Mutating a nanobody against a Rhodospirillales monooxygenase

The target was an antibiotic biosynthesis monooxygenase from Rhodospirillales, possibly a single domain of a longer protein. Its binding site spanned helices and strands rich in charged and polar side chains.

Target sequence: MTGKSMAQGVWQLVRVEVRPDLVEAFLEVQGANAAGSRQEPGCERFQVARARGEEQPGGPAIFYFWEEFRDEAAIDAHRQAPHFQAWKRWLETQPDGAVTRKGIRLEPTGI

Starting nanobody sequence: EVQLVESGGGLVQPGGSLRLSCAASGYPVSRLDVGWYRQAPGKGREFVAAIYKNSITDYADSVKGRFTISRDNSKNTVYLQMNSLRAEDTAVYYCAAEPDDYIFVSYWGQGTQVTVSS

Co-folded model of the target and the binder:
Amino acid sequence: MTGKSMAQGVWQLVRVEVRPDLVEAFLEVQGANAAGSRQEPGCERFQVARARGEEQPGGPAIFYFWEEFRDEAAIDAHRQAPHFQAWKRWLETQPDGAVTRKGIRLEPTGI
Amino acid sequence: EVQLVESGGGLVQPGGSLRLSCAASGYPVSRLDVGWYRQAPGKGREFVAAIYKNSITDYADSVKGRFTISRDNSKNTVYLQMNSLRAEDTAVYYCAAEPDDYIFVSYWGQGTQVTVSS
Repeated sequence: MTGKSMAQGVWQLVRVEVRPDLVEAFLEVQGANAAGSRQEPGCERFQVARARGEEQPGGPAIFYFWEEFRDEAAIDAHRQAPHFQAWKRWLETQPDGAVTRKGIRLEPTGI
Repeated sequence: EVQLVESGGGLVQPGGSLRLSCAASGYPVSRLDVGWYRQAPGKGREFVAAIYKNSITDYADSVKGRFTISRDNSKNTVYLQMNSLRAEDTAVYYCAAEPDDYIFVSYWGQGTQVTVSS
């Protein structure tokens, strides 16, 4: 009998829309956030990707973050990390609507 | 839906003190990450201080040692104690909260004015 399901974990899918003139700055701050996140003991995966085919001409750039954390405590530690705080401060100090974020928290199904 | 109301702003002399309040409703403040931000006329919005749901705090370098963020769960309120105020602290102060739900939406108050002038 294999052990009880190890579908424990807290996964997150985040969609970010970035005004085109801010993309270079966004990639710099999010690059540092992603790199730092991957070194956190409780972060099992952190990937940032740009949408393929979803962006409209003259519209925002669209990015997706795929994030896997061991548990809620790992997310709490991540949210307090200097690399995450730099990203959050950058995001929350941009002009209203210039960078928007929407996400969902997920639990693994074990499949 | 989280609603936030700031209060406690006003006019104060340099070196003075004020305590700002951020009263939350619609969600327990113990499950919010709450931050204070400020915006002076003609300037961008900047981070001031934060308190996380596990009670860890963080501060901008410009306010460390002068400002203290705290939380009172019984009143569902976060406070910003501002001491040794300077003219450059003049701004509209906003609180912002992010609940521990799965939506990742930040909620903002309407702001309270702090004016430090001799």

Nothing was measured in a laboratory; all structures and effects described here were computed. Residues are numbered sequentially along each chain, without an antibody numbering scheme, and every mutation was in the binder.

In the starting model, binder Asp33, Arg45, Lys53 and Asp58 formed salt bridges with target Arg79, Asp96, Asp76 and Arg89, respectively. The binder's CDR2 loop lay against target Gln80 and Gln85, and its framework residues Tyr37 and Trp108 against target Glu92. Its CDR3 loop reached the strands. Each variant was made from, and compared with, the best design so far, initially this one.

1. D101E, in CDR3, was expected to reduce affinity and was not kept. Binder Asp101 had only grazed target Arg105. Glutamate preserves the charge and adds one methylene group, yet the variant could not be placed reliably on the target, so no contacts were available to explain the loss.

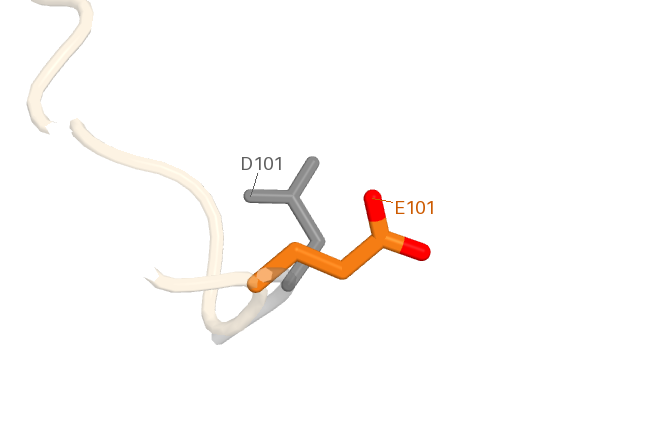
The D101E site, with no target residue near enough to draw; close-ups show the old side chain in gray, the new in orange and target residues in blue. These views use one predicted model apiece and draw its polar contacts as dashes; the text counts only contacts that most of the models share.

2. F104Y, in CDR3, left predicted affinity about the same and was not retained. Binder Phe104 had packed against target Gln12, Val14, Gly103 and Ile104. Tyrosine instead lay against target Val14, Phe84 and Arg101, with hydrogen bonds to Glu67 and, through its own backbone, Arg101. The new polar contacts may only have offset the packing given up.

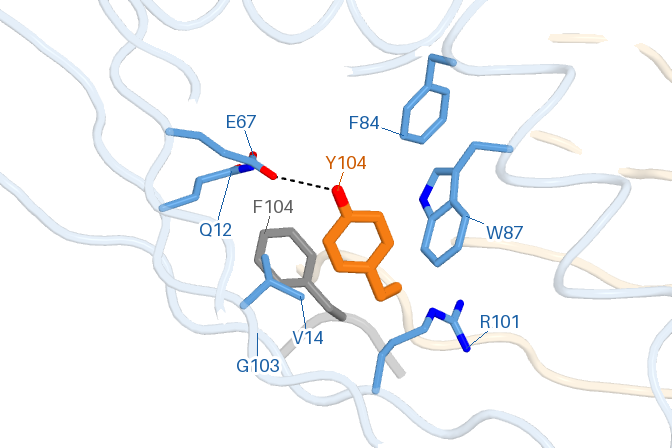
F104Y with target Gln12, Val14, Glu67, Phe84, Trp87, Arg101 and Gly103.

3. The predicted effect of Y102R, also in CDR3, was neutral, and tyrosine stayed. Binder Tyr102 had rested on target Arg105 and shared a backbone hydrogen bond with it. Arginine lost both and merely brushed target Arg79, while binder Ile103 gained packing on target Gly103 and Ile104, perhaps in compensation.

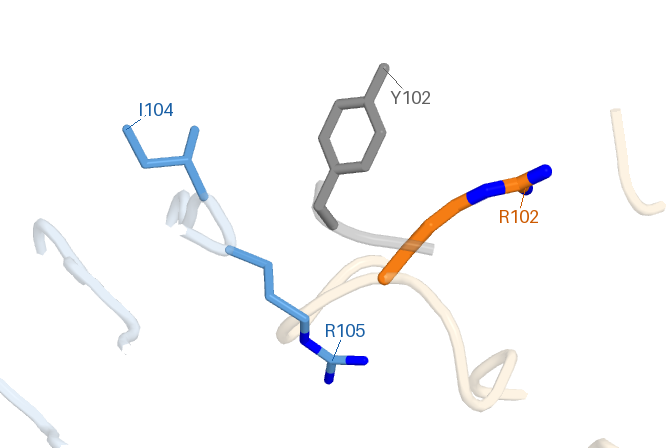
Y102R beside target Ile104 and Arg105.

4. The CDR3 pair P99I/S106G was predicted to destabilize the complex and was discarded. Binder Pro99 had made only marginal contact with target Arg79, as had binder Ser106 with target Glu92 and Arg101. The variant's placement was uncertain. Removing proline and introducing glycine can each loosen a loop, but neither mutation could be blamed individually.

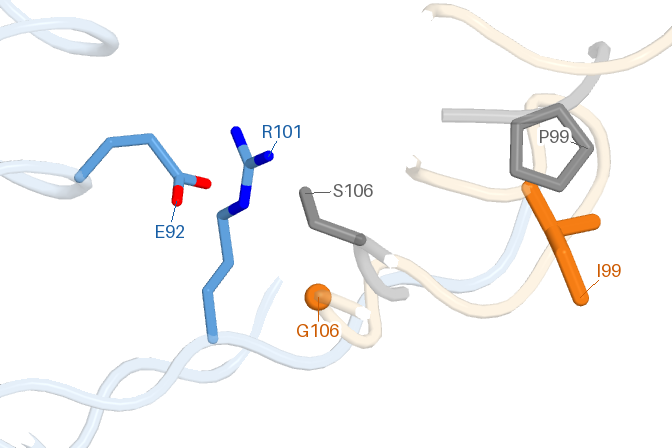
P99I/S106G, with target Glu92 and Arg101.

5. S106T was expected to enhance affinity, and this variant became the best design so far. Where serine had been at the edge of contact, binder Thr106 hydrogen-bonded to target Glu92. Threonine retains the hydroxyl but is branched close to the backbone, which may have held that group toward the carboxylate.

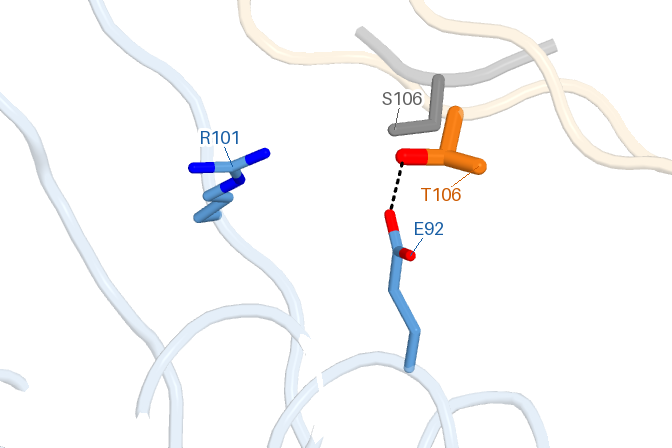
S106T near target Glu92 and Arg101.

6. Y102D had no clear predicted effect and was set aside. Aspartate gave up the packing of binder Tyr102 on target Arg105 and found no lasting partner, although binder Ile103 now lay against target Arg79. With either charge tolerated, the side chain at binder position 102 appeared to contribute little.

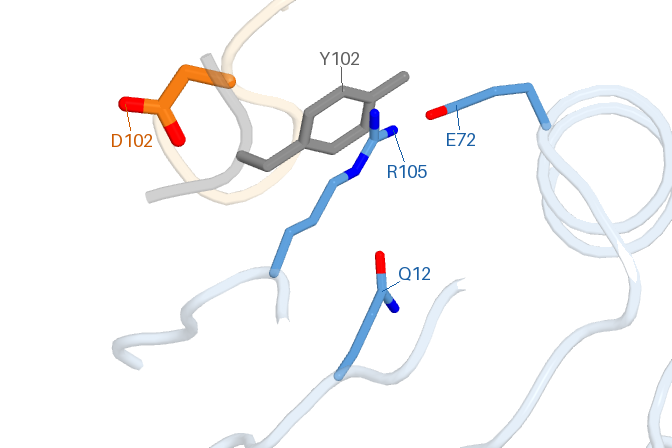
Y102D with target Gln12, Glu72 and Arg105.

7. Y52F, in CDR2, was predicted to stabilize the complex and was carried forward. Binder Tyr52 had packed against target Gln80 and Gln85 and hydrogen-bonded to the latter. Phenylalanine kept the packing without the bond. A hydroxyl must shed water to enter an interface, and in this location its hydrogen bond may not have repaid that cost.

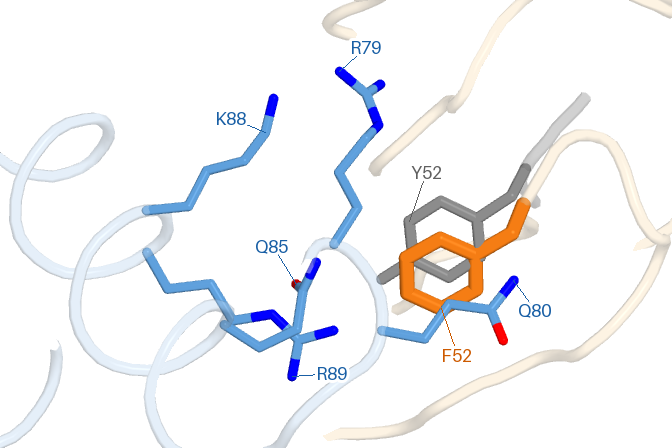
Y52F among target Arg79, Gln80, Gln85, Lys88 and Arg89.

8. For D58Y, in CDR2, the predicted effect was negative, so aspartate remained. Binder Asp58 had formed a salt bridge with target Arg89. Tyrosine instead packed on target Gln80 and Gln85 and hydrogen-bonded to the Gln80 backbone, while binder Phe104 gained contact with target Val14. The charge pair was apparently worth more than these additions.

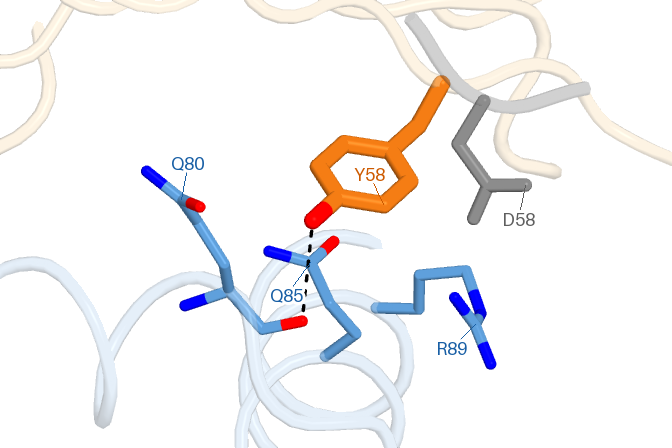
D58Y with target Gln80, Gln85 and Arg89.

9. F52S was expected to leave affinity essentially unchanged and was not adopted. Serine lost the packing of binder Phe52 on target Gln80 and Gln85, staying only just within reach of Gln80; elsewhere, binder Phe104 gained packing on target Val14. The ring therefore seemed dispensable, suggesting that the earlier gain came from removing the tyrosine hydroxyl at its tip.

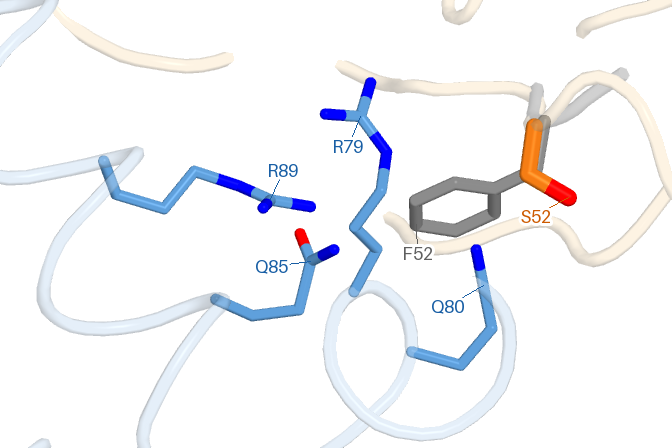
F52S with target Arg79, Gln80, Gln85 and Arg89.

10. T106H was predicted to destabilize the complex severely and was rejected. Like threonine, binder His106 hydrogen-bonded to target Glu92, and it also packed against target Lys88 and Glu92. These contacts did not explain the loss, although the bulkier ring may have fitted poorly against the helix.

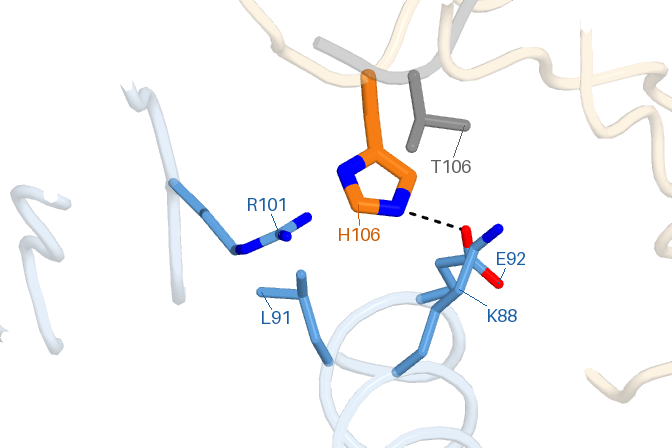
T106H near target Lys88, Leu91, Glu92 and Arg101.

11. E98K, in CDR3, was expected to reduce affinity sharply and was dropped. Binder Glu98 had formed salt bridges with target Arg79, Lys88 and Arg101, despite lying near the like-charged target Glu92. No dependable arrangement emerged for the variant. Reversing the charge probably turned attraction to this basic cluster into repulsion.

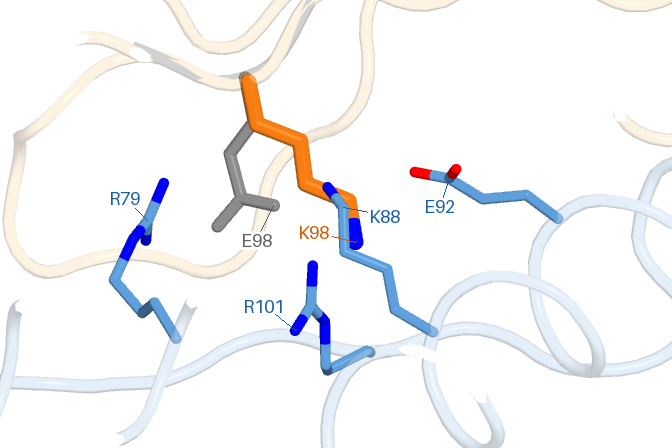
E98K laid onto the earlier design's pose, with target Arg79, Lys88, Glu92 and Arg101.

12. The predicted effect of V105T, in CDR3, was negligible, and valine stayed. Neither side chain made persistent contact with the target. Small shifts around target Glu92 may have balanced out: binder Thr106 gained packing on it, binder Tyr37 lost its hydrogen bond, and binder Glu98 no longer lay close to its negative charge.

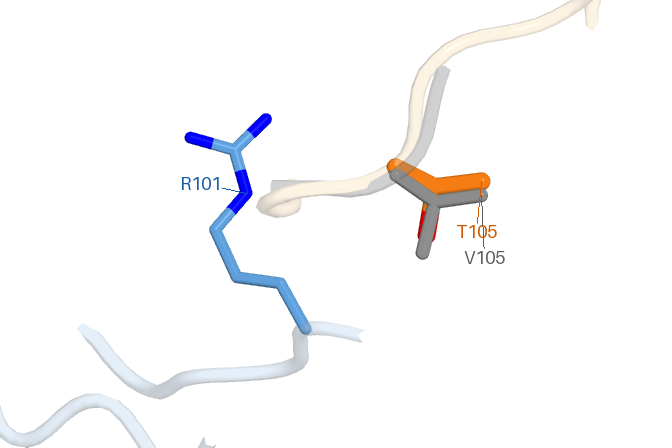
V105T with target Arg101.

13. F52Y/N54S, in CDR2, had a strongly negative predicted effect and was not kept. Binder Phe52 had packed on target Gln80 and Gln85, and binder Asn54 had hydrogen-bonded to Gln80; the variant had no trustworthy placement. Tyr52 had been accommodated in earlier designs, which cast suspicion on the shorter Ser54, but that mutation was not tested alone.

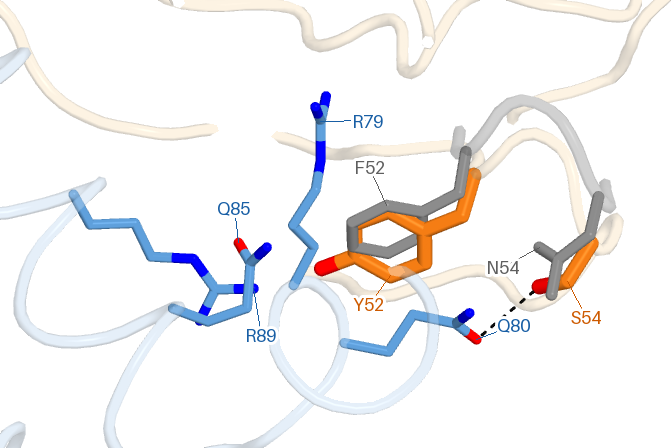
F52Y/N54S with target Arg79, Gln80, Gln85 and Arg89.

14. I56T, in CDR2, was predicted neither to stabilize nor to destabilize the complex, and was left out. Binder Ile56 by now scarcely reached target Gln80, whereas threonine hydrogen-bonded to it. A hydroxyl suits a glutamine amide, but the bond may simply have replaced one made with water.

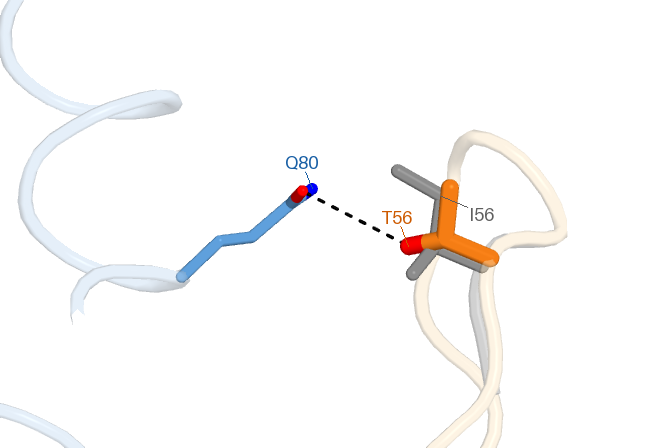
I56T beside target Gln80.

15. F52H/T106W, spanning CDR2 and CDR3, was expected to reduce affinity greatly and was discarded. Binder His52 lost the packing on target Gln80 and Gln85. Binder Trp106 kept the hydrogen bond to target Glu92 and packed on it and Lys88. Although CDR3 gained contacts with target Arg105 and Val14, binder Glu98 lost its salt bridge to target Lys88, and binder Tyr37 its packing on target Thr93. The resemblance to T106H suggested that bulk at position 106 was responsible, though the mutations were not separated.

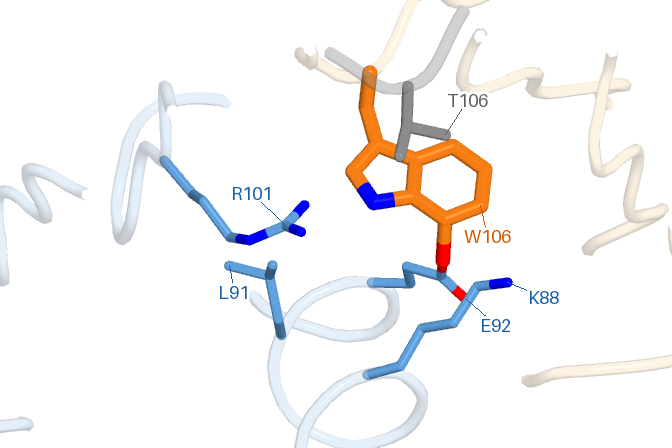
T106W near target Lys88, Leu91, Glu92 and Arg101.

16. For I103P, in CDR3, the predicted effect was positive, and the variant became the best design so far. Binder Ile103 had shared a backbone hydrogen bond with target Gly103; proline instead packed against target Arg79 and Arg105. Binder Tyr102 left target Arg105 and hydrogen-bonded to the target Gly103 backbone, the backbone of binder Asp100 bonded to target Arg105, and binder Glu98 packed on target Lys88. Proline's rigidity may have favored this rearranged loop.

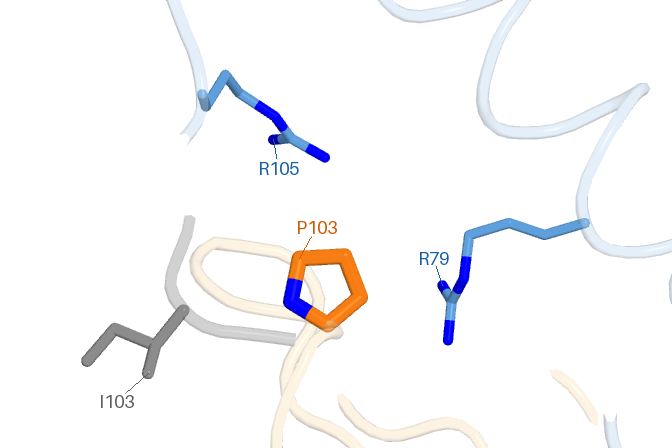
I103P with target Arg79 and Arg105, the old binder laid onto the new pose.

17. D100R, in CDR3, made little difference to predicted affinity and was not retained. The hydrogen bond to target Arg105 came from the binder's backbone and survived, which may explain why charge reversal was tolerated. Binder Asn54 lost its hydrogen bond to target Gln80, and binder Tyr102 and Pro103 lost packing on target Gly103 and Arg105, respectively, without evident cost.

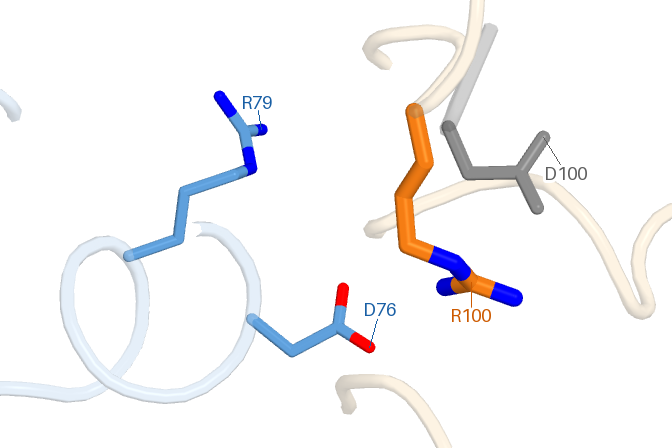
D100R with target Asp76 and Arg79.

18. I56N/F104L, in CDR2 and CDR3, was expected to enhance affinity and was kept. Binder Asn56 hydrogen-bonded to target Gln80, which isoleucine had only skimmed. Binder Leu104 retained packing on target Gln12, Gly103 and Ile104, lost Val14, and exchanged a backbone hydrogen bond to Arg101 for one to the Gly103 backbone. Binder Glu98 shifted its packing from target Lys88 to Arg79 and moved away from Glu92, while the backbone of binder Pro99 bonded to target Arg79. Binder Tyr102 traded its bond to target Gly103 for packing on Lys102. Since a similar bond to target Gln80 had brought no gain in I56T, the smaller leucine may have mattered more, but neither mutation was isolated.

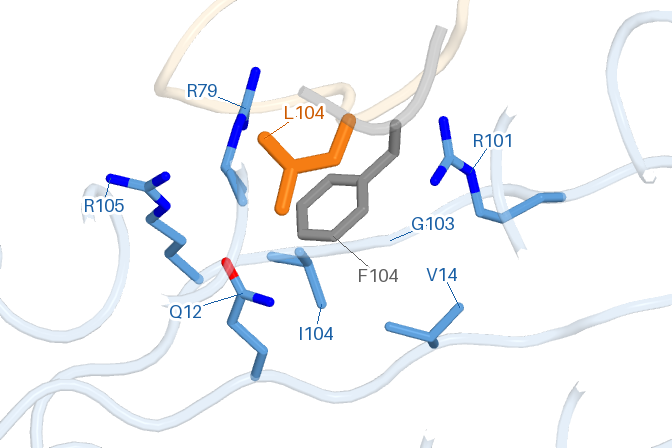
F104L with target Gln12, Val14, Arg79, Arg101, Gly103, Ile104 and Arg105.

The best design overall carried Y52F/I56N/I103P/F104L/S106T. Its interface was modelled with confidence, and its predicted affinity was far better than that of the starting nanobody.

Final nanobody sequence: EVQLVESGGGLVQPGGSLRLSCAASGYPVSRLDVGWYRQAPGKGREFVAAIFKNSNTDYADSVKGRFTISRDNSKNTVYLQMNSLRAEDTAVYYCAAEPDDYPLVTYWGQGTQVTVSS

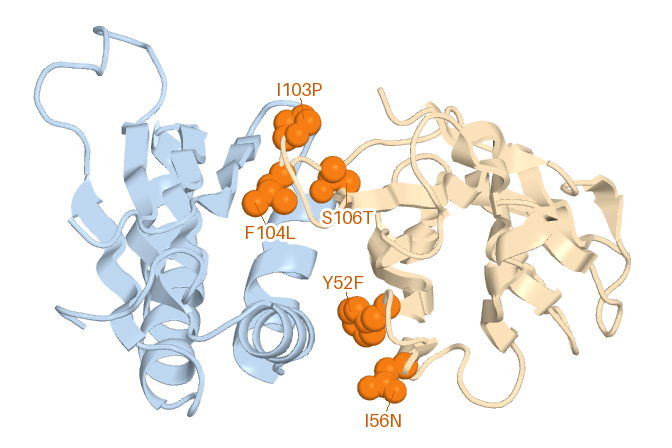
The final complex, with the target in pale blue, the binder in pale orange and side chains that differ from the start as orange spheres.

Against this target, the predictions favored acidic binder residues facing the basic patches: Glu98 at target Arg79, Lys88 and Arg101, and Asp58 at target Arg89. They favored a small, branched hydroxyl side chain at binder position 106, opposite target Glu92, and proline at 103. Binder position 104 accepted leucine or an aromatic ring against the target strands. In CDR2, phenylalanine or serine suited position 52, and the best design presented asparagines at 54 and 56 to target Gln80. The binder's Asp33, Arg45 and Lys53 salt bridges and framework aromatic contacts persisted but were never tested.

Binder positions 100, 102 and 105 tolerated the mutations tried. The predictions argued against a positive charge at binder position 98, a bulky ring at 106, tyrosine at 52 or 58, and lengthening Asp101 to glutamate. Extra contacts alone did not reliably improve predicted affinity; matching charge and side-chain size was the better guide.